Q: Let's work on a minibinder against a DUF3303 domain-containing protein from Methanosarcina. The target sequence is MLLLDITTFELEDSVKVFKRWEQVESKGSPKGLKVVNQWFDAGGGRIITVYDVESIKDYVTYNFSFTDLCHVEVFPVIGAEEFKKFASKCMKNLA
The 64-residue starting design, our first parent, is RRRLRRRLRRLARWIKRRVREVSGQDDEEGIDRFVDAAAILIGLGVEDDEIEDIIDDLIRNYYN

The two are predicted to dock like this:
Amino acid sequence: MLLLDITTFELEDSVKVFKRWEQVESKGSPKGLKVVNQWFDAGGGRIITVYDVESIKDYVTYNFSFTDLCHVEVFPVIGAEEFKKFASKCMKNLA
Amino acid sequence: RRRLRRRLRRLARWIKRRVREVSGQDDEEGIDRFVDAAAILIGLGVEDDEIEDIIDDLIRNYYN
């Protein structure tokens, strides 16, 4: 399952956030969570990540390490190819 | 919306009680973090039973 995570933090907290991220990364990723892609806002204060998770528990357990420093908006997403397959199936059912 | 707010209030009361049971104190900062995690799980469409299971694991790991 793909989750889009938009994480924000105050710019004055940037060093704390990056230090926390290094600590979490040094412990290794949970088995049920993979980073598919990740972008850092060039102006700071925002990180956008796509996770592929086996369960929502895997995501929340990982994200909990950041909740004292960061705010998160998260929602499920599907890739463009998966969406095209879904859209084609829906068009056939309307015929 | 009213149903989702009601769910979160119930979970928040449960979290307060569970934190006190596990930690021996009213850790308001920790409670706020667990309530935030519960709100995320509600937004992702997770049922209350599973939310409680996940949050209970977080609480136990946080204080032990």
Where does the binder sit?

A: On a patch made of target helix residues such as I56, K57, V60 and F64, strand residue V74, and loop residues T67 and D68. The binder's second helix supplies R33, F34, L41 and L44, its third supplies I54, D57, L58 and Y62, and V46 sits in the loop between them. Every structure and every rise, fall or tie in binding discussed here is a computed estimate, not a measurement.

Q: Is R33L with A37M expected to be affinity-enhancing or affinity-reducing?

A: Expected to be reducing, by a large margin, so the parent stays. In the parent, R33 forms a salt bridge with the target's D68, hydrogen-bonds to T67 and the backbone of F64, and lies against F64. A37 only grazes the target's V60 and F64. The candidate has no reliable modelled pose. Leucine cannot replace arginine's charge, a plausible part of the loss, though M37 may share the blame.

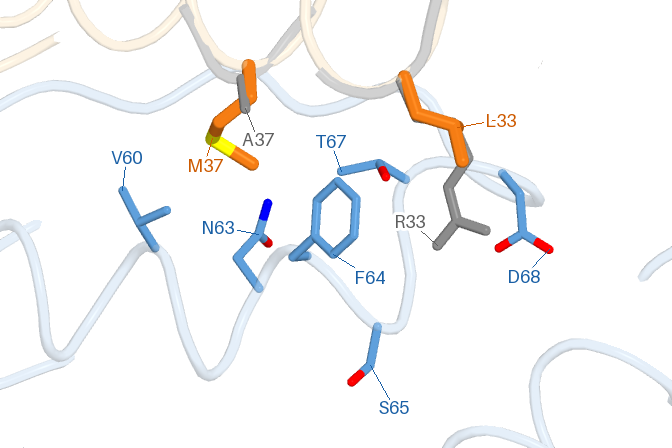
R33L and A37M near target residues F64, T67 and D68, with the old side chains gray, the new ones orange and the target blue. Each close-up shows one of several predicted models, with close polar atoms joined by dashes; only those that persist from model to model count as bonds in the text.

Q: Indicate whether R33K, A37Q, V46L and Y62E together raise, lower or preserve binding to the target.

A: They lower it, the model predicts, and the parent is kept. Lysine keeps the positive charge at 33, but Y62, which rests on the target's F64, becomes an acid, and V46, which touches the target's I56, becomes larger. No dependable pose emerges. Trading an aromatic ring for a charge beside F64 may hurt, but the four replacements cannot be separated.

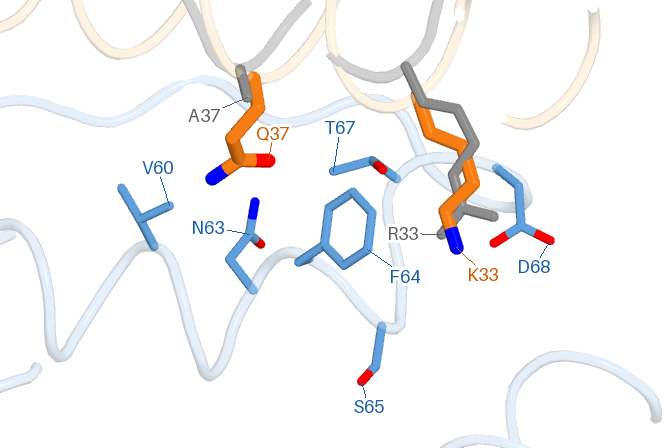
R33K and A37Q near target residues V60, F64, T67 and D68.

Q: So if I introduce R33V, L44I, D57E and Y62F, does binding go down?

A: Yes, it is predicted to drop sharply, and the parent is unchanged. L44 packs against the target's I56 and V74, and D57 pairs with the target's K57. Three of the replacements are conservative, while R33V removes a charge that faces D68. That may be the costliest change, but with no trustworthy pose this is only an inference.

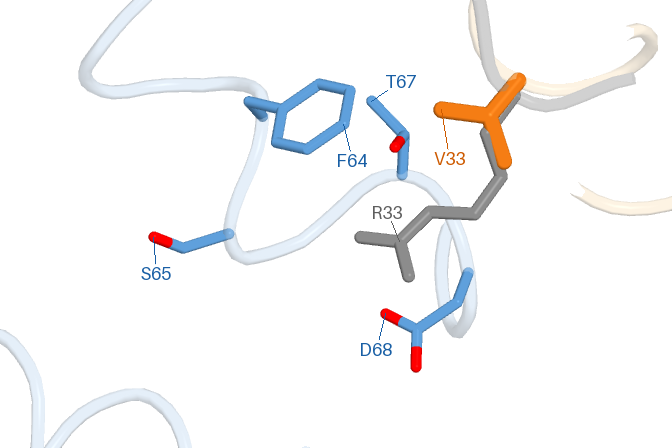
R33V near target residues F64, T67 and D68.

Q: Is R3E with D36T and A37S expected to be affinity-enhancing or affinity-reducing?

A: Expected to be neither, so the parent stays. R3, on the first helix, has no steady contact before or after. On the second helix, T36 gains packing on the target's T67, and S37 adds a light touch there. Meanwhile the binder's own E29 comes near the target's D68, and that like-charge approach may offset the gain.

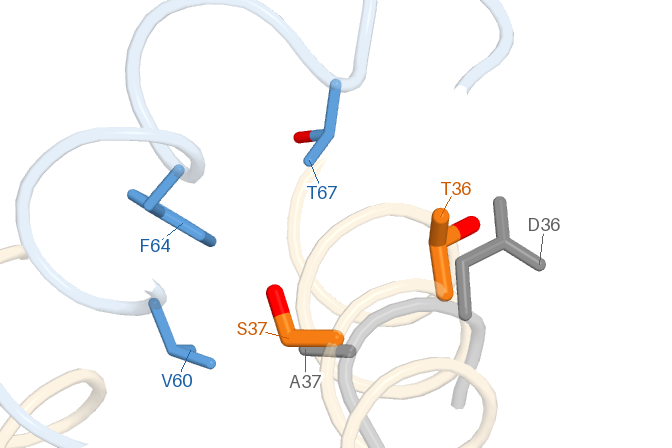
A37S and D36T near target residues V60, F64 and T67.

Q: Indicate whether R33E, F34Y and L41V raise, lower or preserve binding.

A: They are predicted to lower it greatly, and the parent remains. F34 packs on the target's F64, and L41 on its V60. E33 would put a negative charge where R33 met the negative D68, so repulsion is a likely contributor. The pose is unreliable, and the other two replacements may matter too.

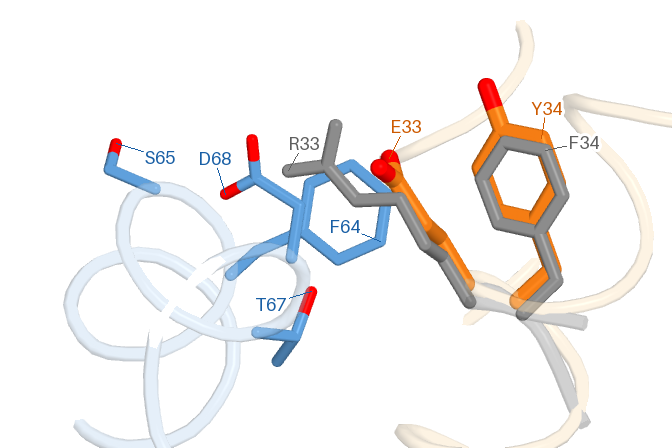
R33E and F34Y near target residues F64, T67 and D68.

Q: So if I introduce K16I, R33E and A37D, does binding go down?

A: Yes, a large drop is predicted, and the parent holds its place. K16, on the first helix, touches nothing on the target. The other two replacements add acids to the side of the binder that faces D68, which plausibly repels it. Again the model finds no pose worth trusting.

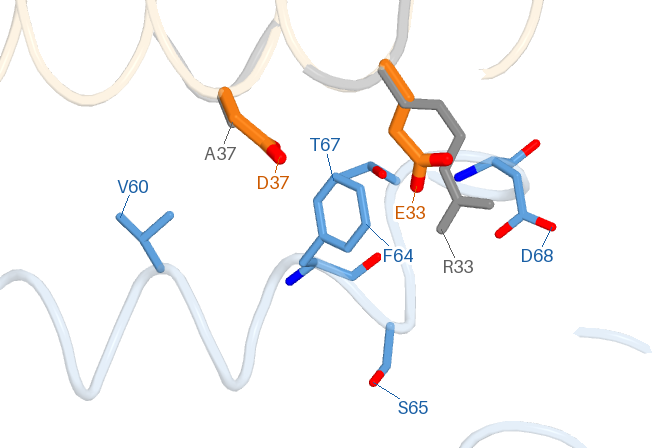
R33E and A37D laid onto the earlier design's pose, near target residues V60, F64, T67 and D68.

Q: Is A37S with E52K expected to be affinity-enhancing or affinity-reducing?

A: Expected to be enhancing, and this candidate becomes the parent. S37 keeps its light touches on the target's V60 and F64 and adds one on T67, which a small polar side chain suits. K52, on the third helix, has no steady contact, as E52 had none. So slight a change at the interface doesn't fully explain the gain.

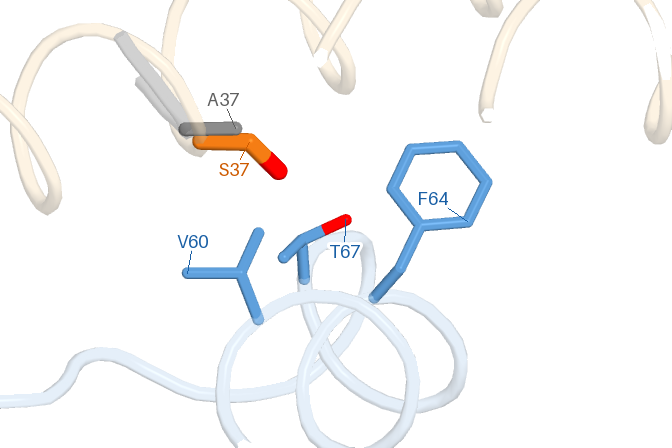
A37S near target residues V60, F64 and T67.

Q: Indicate whether R10P and V46S, added to that parent, raise, lower or preserve binding.

A: They are predicted to raise it, and the candidate is the new parent. The contacts don't say why: position 10, on the first helix, is away from the target, and S46 touches the target's I56 more lightly than V46 did.

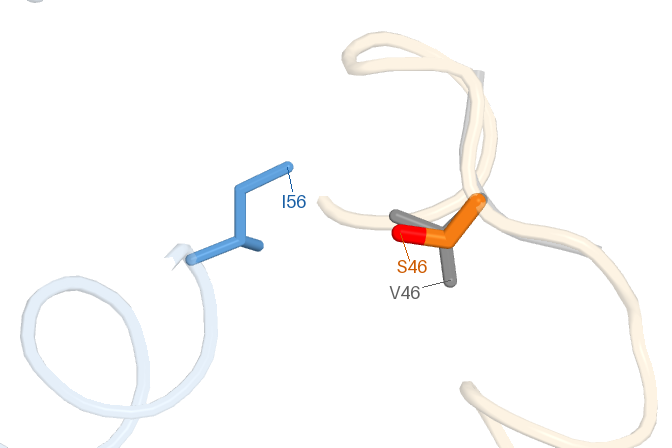
V46S near target residue I56.

Q: So if I introduce K16R, D36T and L41A, does binding go down?

A: Yes, a steep fall is predicted, and the parent is kept. K16R preserves charge at a site without target contact. D36 brushes the target's T67, and L41 packs on V60. Alanine is much smaller than leucine, so lost packing on V60 is a reasonable suspicion, though no firm pose supports it.

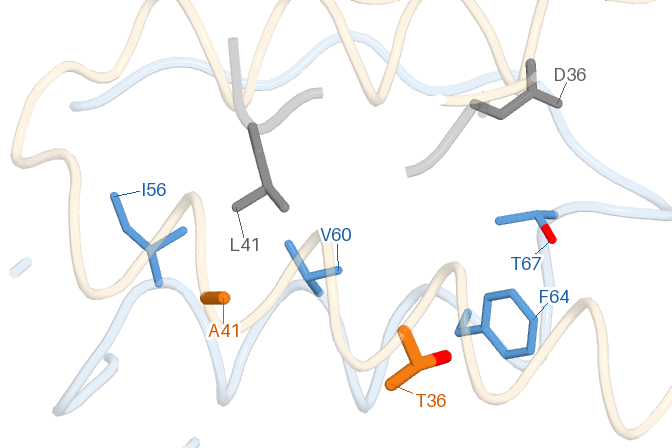
L41A and D36T laid onto the earlier design's pose, near target residues I56, V60, F64 and T67.

Q: Is D36T with L41A, leaving K16 alone, expected to be affinity-enhancing or affinity-reducing?

A: Expected to be reducing, again strongly, and the parent stays. K16R is therefore not needed for the collapse. The shortened side chain at 41 remains a candidate cause, but T36 is present as well, and the pose is still uncertain.

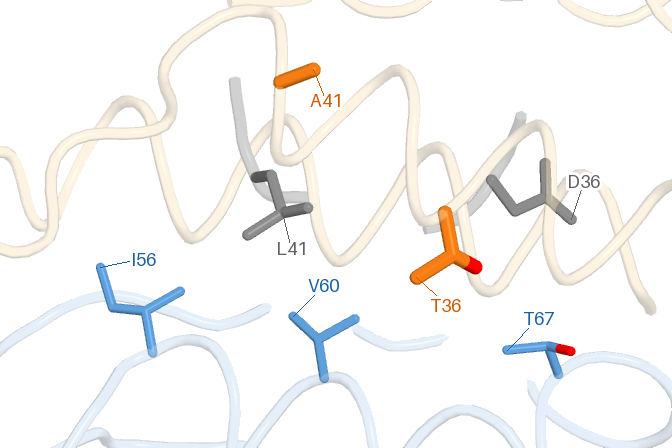
L41A and D36T laid onto the earlier design's pose, near target residues I56, V60 and T67.

Q: Indicate whether R20L, D36T, L41A and S46V raise, lower or preserve binding.

A: They are predicted to raise it, and this candidate becomes the parent. T36 packs on the target's T67, and V46 packs on I56 again. A41 only skims V60, but I54 now packs there and L44 reaches Y59. Those contacts may make up for the smaller residue at 41. The binder's position 20 is off the interface, and whether L20, V46 or both rescue the D36T and L41A pair is unresolved.

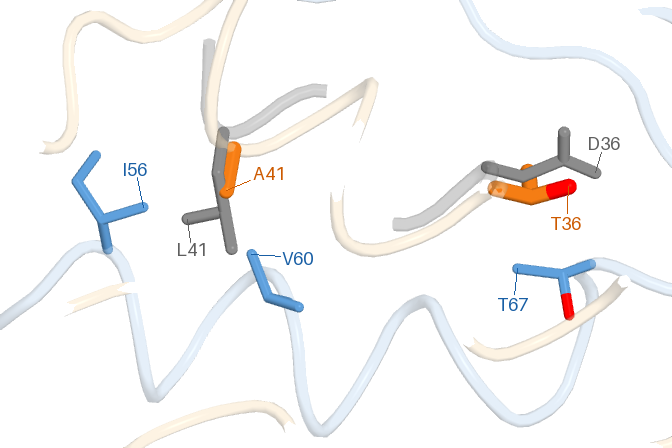
L41A and D36T near target residues I56, V60 and T67.

Q: So if I introduce L58N and Y62H, does binding go down?

A: Yes, far down by prediction, and the parent is unchanged. L58 packs on the target's T61 and F64. N58 hydrogen-bonds to T61 but loses F64, while H62 still packs on F64. Giving up a greasy contact for a polar one is the likelier cost, though H62 is not cleared.

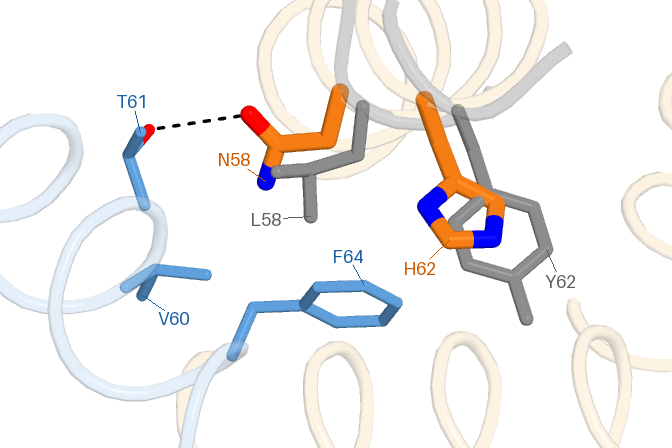
L58N and Y62H near target residues V60, T61 and F64.

Q: Is Q25E with E47D expected to be affinity-enhancing or affinity-reducing?

A: Expected to be neither, and the parent stays. Both positions lie in loops without steady target contact, before and after, which fits the flat result.

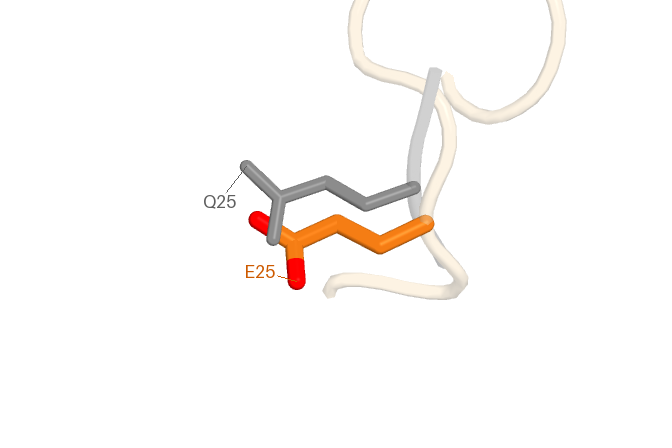
Q25E, with no target residue close enough to be drawn.

Q: Indicate whether L4Q, Q25E and G30A raise, lower or preserve binding.

A: They are predicted to raise it, and the candidate becomes the parent. None of the three touches the target. Alanine generally favors helices more than glycine does, so A30 may steady the second helix, but no contact confirms that.

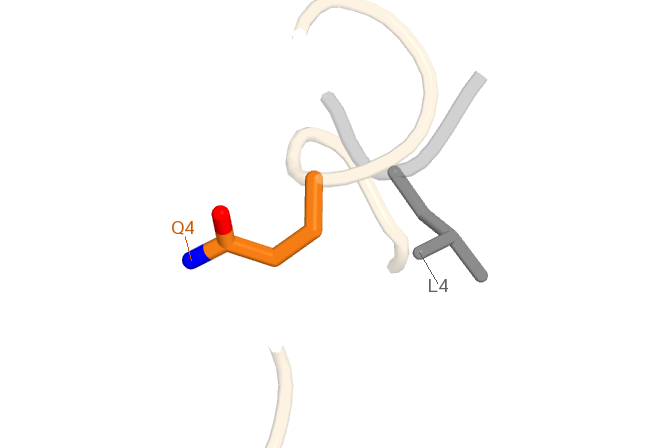
L4Q, with no target residue close enough to be drawn.

Q: So if I introduce P10R, S37A and A41L, does binding go down?

A: Yes, a large loss is predicted, and the parent remains. L41 does regain packing on the target's V60, yet R33 loses its salt bridge with D68 and its packing on T67, and L44 loses Y59. The bulkier L41 may disturb its neighbors, but the three replacements arrive together.

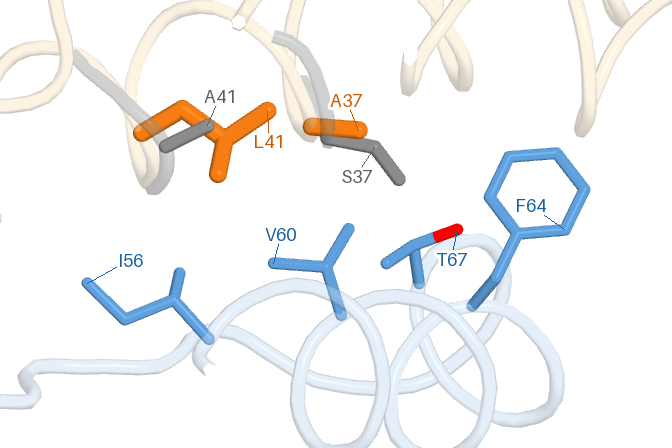
S37A and A41L near target residues I56, V60, F64 and T67.

Q: Is S37A with I40Y, L44Q and I54T expected to be affinity-enhancing or affinity-reducing?

A: Expected to be reducing, severely, so the parent stays. I40 packs on the target's V72, L44 on I56, Y59 and V74, and I54 on K57 and V60. Q44 and T54 bring polarity to greasy contacts, a probable cost, but the pose is not dependable.

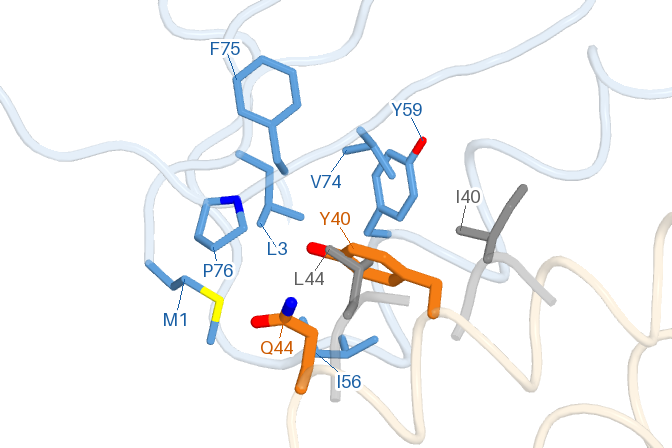
L44Q and I40Y near target residues L3, I56, Y59 and V74.

Q: Indicate whether I40Y, L44Y, D57E and Y62H raise, lower or preserve binding.

A: They are predicted to lower it heavily, and the parent is kept. Two bulky tyrosines replace the aliphatic side chains that meet V72, I56, Y59 and V74 on the target, so crowding is plausible. With no solid pose, D57E and Y62H cannot be excluded.

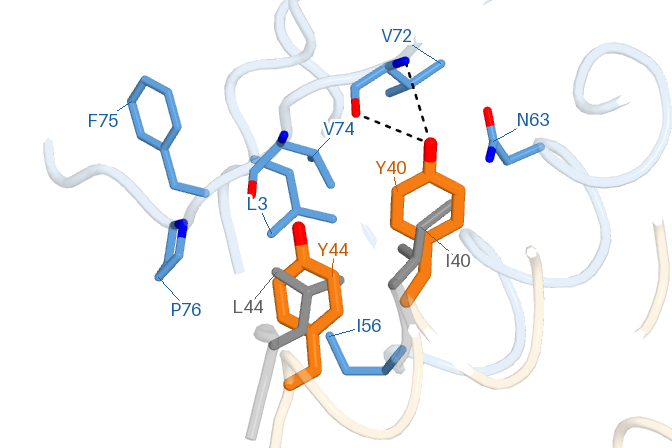
L44Y and I40Y near target residues I56, V72 and V74.

Q: So if I introduce R33M, S37N, L44V and V46A, does binding go down?

A: No, it is predicted to hold steady, and the parent stays. M33 still packs on the target's F64, T67 and D68 but loses the salt bridge and hydrogen bonds. N37 hydrogen-bonds to N63 and T67, which may compensate. V44 gives up Y59 but reaches L3 and P76, A46 still packs on I56, and I40 loses V72.

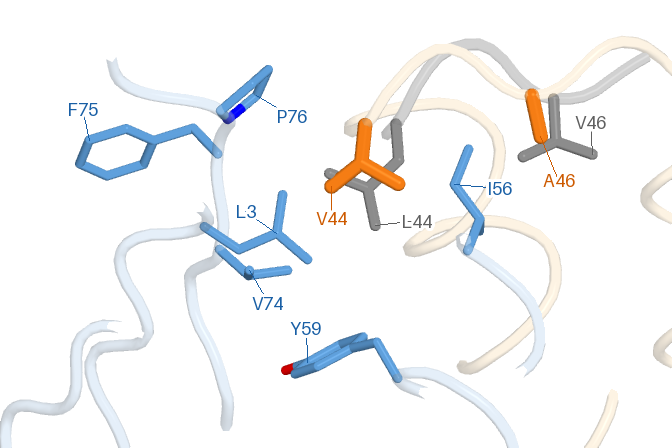
L44V and V46A near target residues L3, I56, Y59, V74 and P76.

Q: Is I40Y with L44V, V46I and Y62I expected to be affinity-enhancing or affinity-reducing?

A: Expected to be reducing, by a wide margin, and the parent is unchanged. V44 was tolerated in the previous set, so suspicion shifts to the others: larger Y40 and I46, or I62, which lacks tyrosine's ring. No reliable pose separates them.

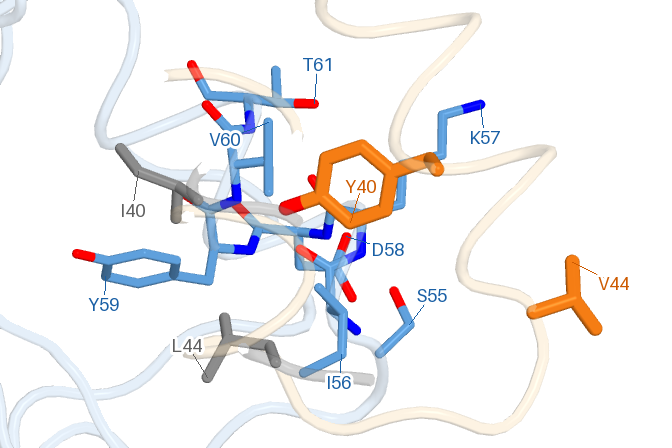
L44V and I40Y laid onto the earlier design's pose, near target residues I56, Y59 and V60.

Q: Which design stands as the overall best?

A: The parent set by L4Q, Q25E and G30A, predicted to bind far better than the start. Its sequence is RRRQRRRLRPLARWIKRRVLEVSGEDDEEAIDRFVTSAAIAIGLGVEDDEIKDIIDDLIRNYYN

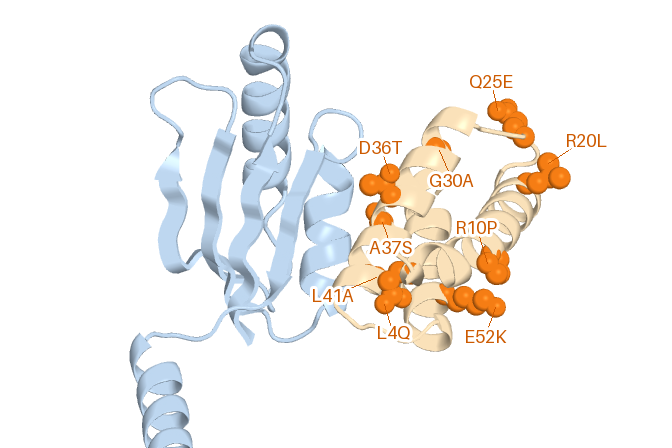
The whole final complex, with the target pale blue, the binder pale orange and the side chains that differ from the start shown as orange spheres.

Q: What does this target want from a binder?

A: The predictions favor arginine at 33, facing the target's D68, T67 and F64. Leucine, lysine, valine and glutamate there all appear in losing sets; methionine holds level only alongside N37. An acid facing D68 is best avoided.

Around the target's F64, they favor keeping F34, L58 and Y62. Every replacement tried at 62, even phenylalanine, sits in a losing set, though never alone. Along I56, Y59, V72 and V74, they favor aliphatic I40 and L44. Y40 fails in all three sets that carry it, and glutamine or tyrosine at 44 also falls with its partners; valine at 44 gives mixed results. I54 and D57, which meet K57, are also safest kept.

Small side chains suit the edges: serine at 37, threonine at 36, and valine at 46, where serine and alanine are also tolerated. Alanine at 41 depends on its surroundings, failing with T36 alone but succeeding once L20 and V46 join. Some predicted gains come from positions that never touch the target, and the contacts leave those unexplained.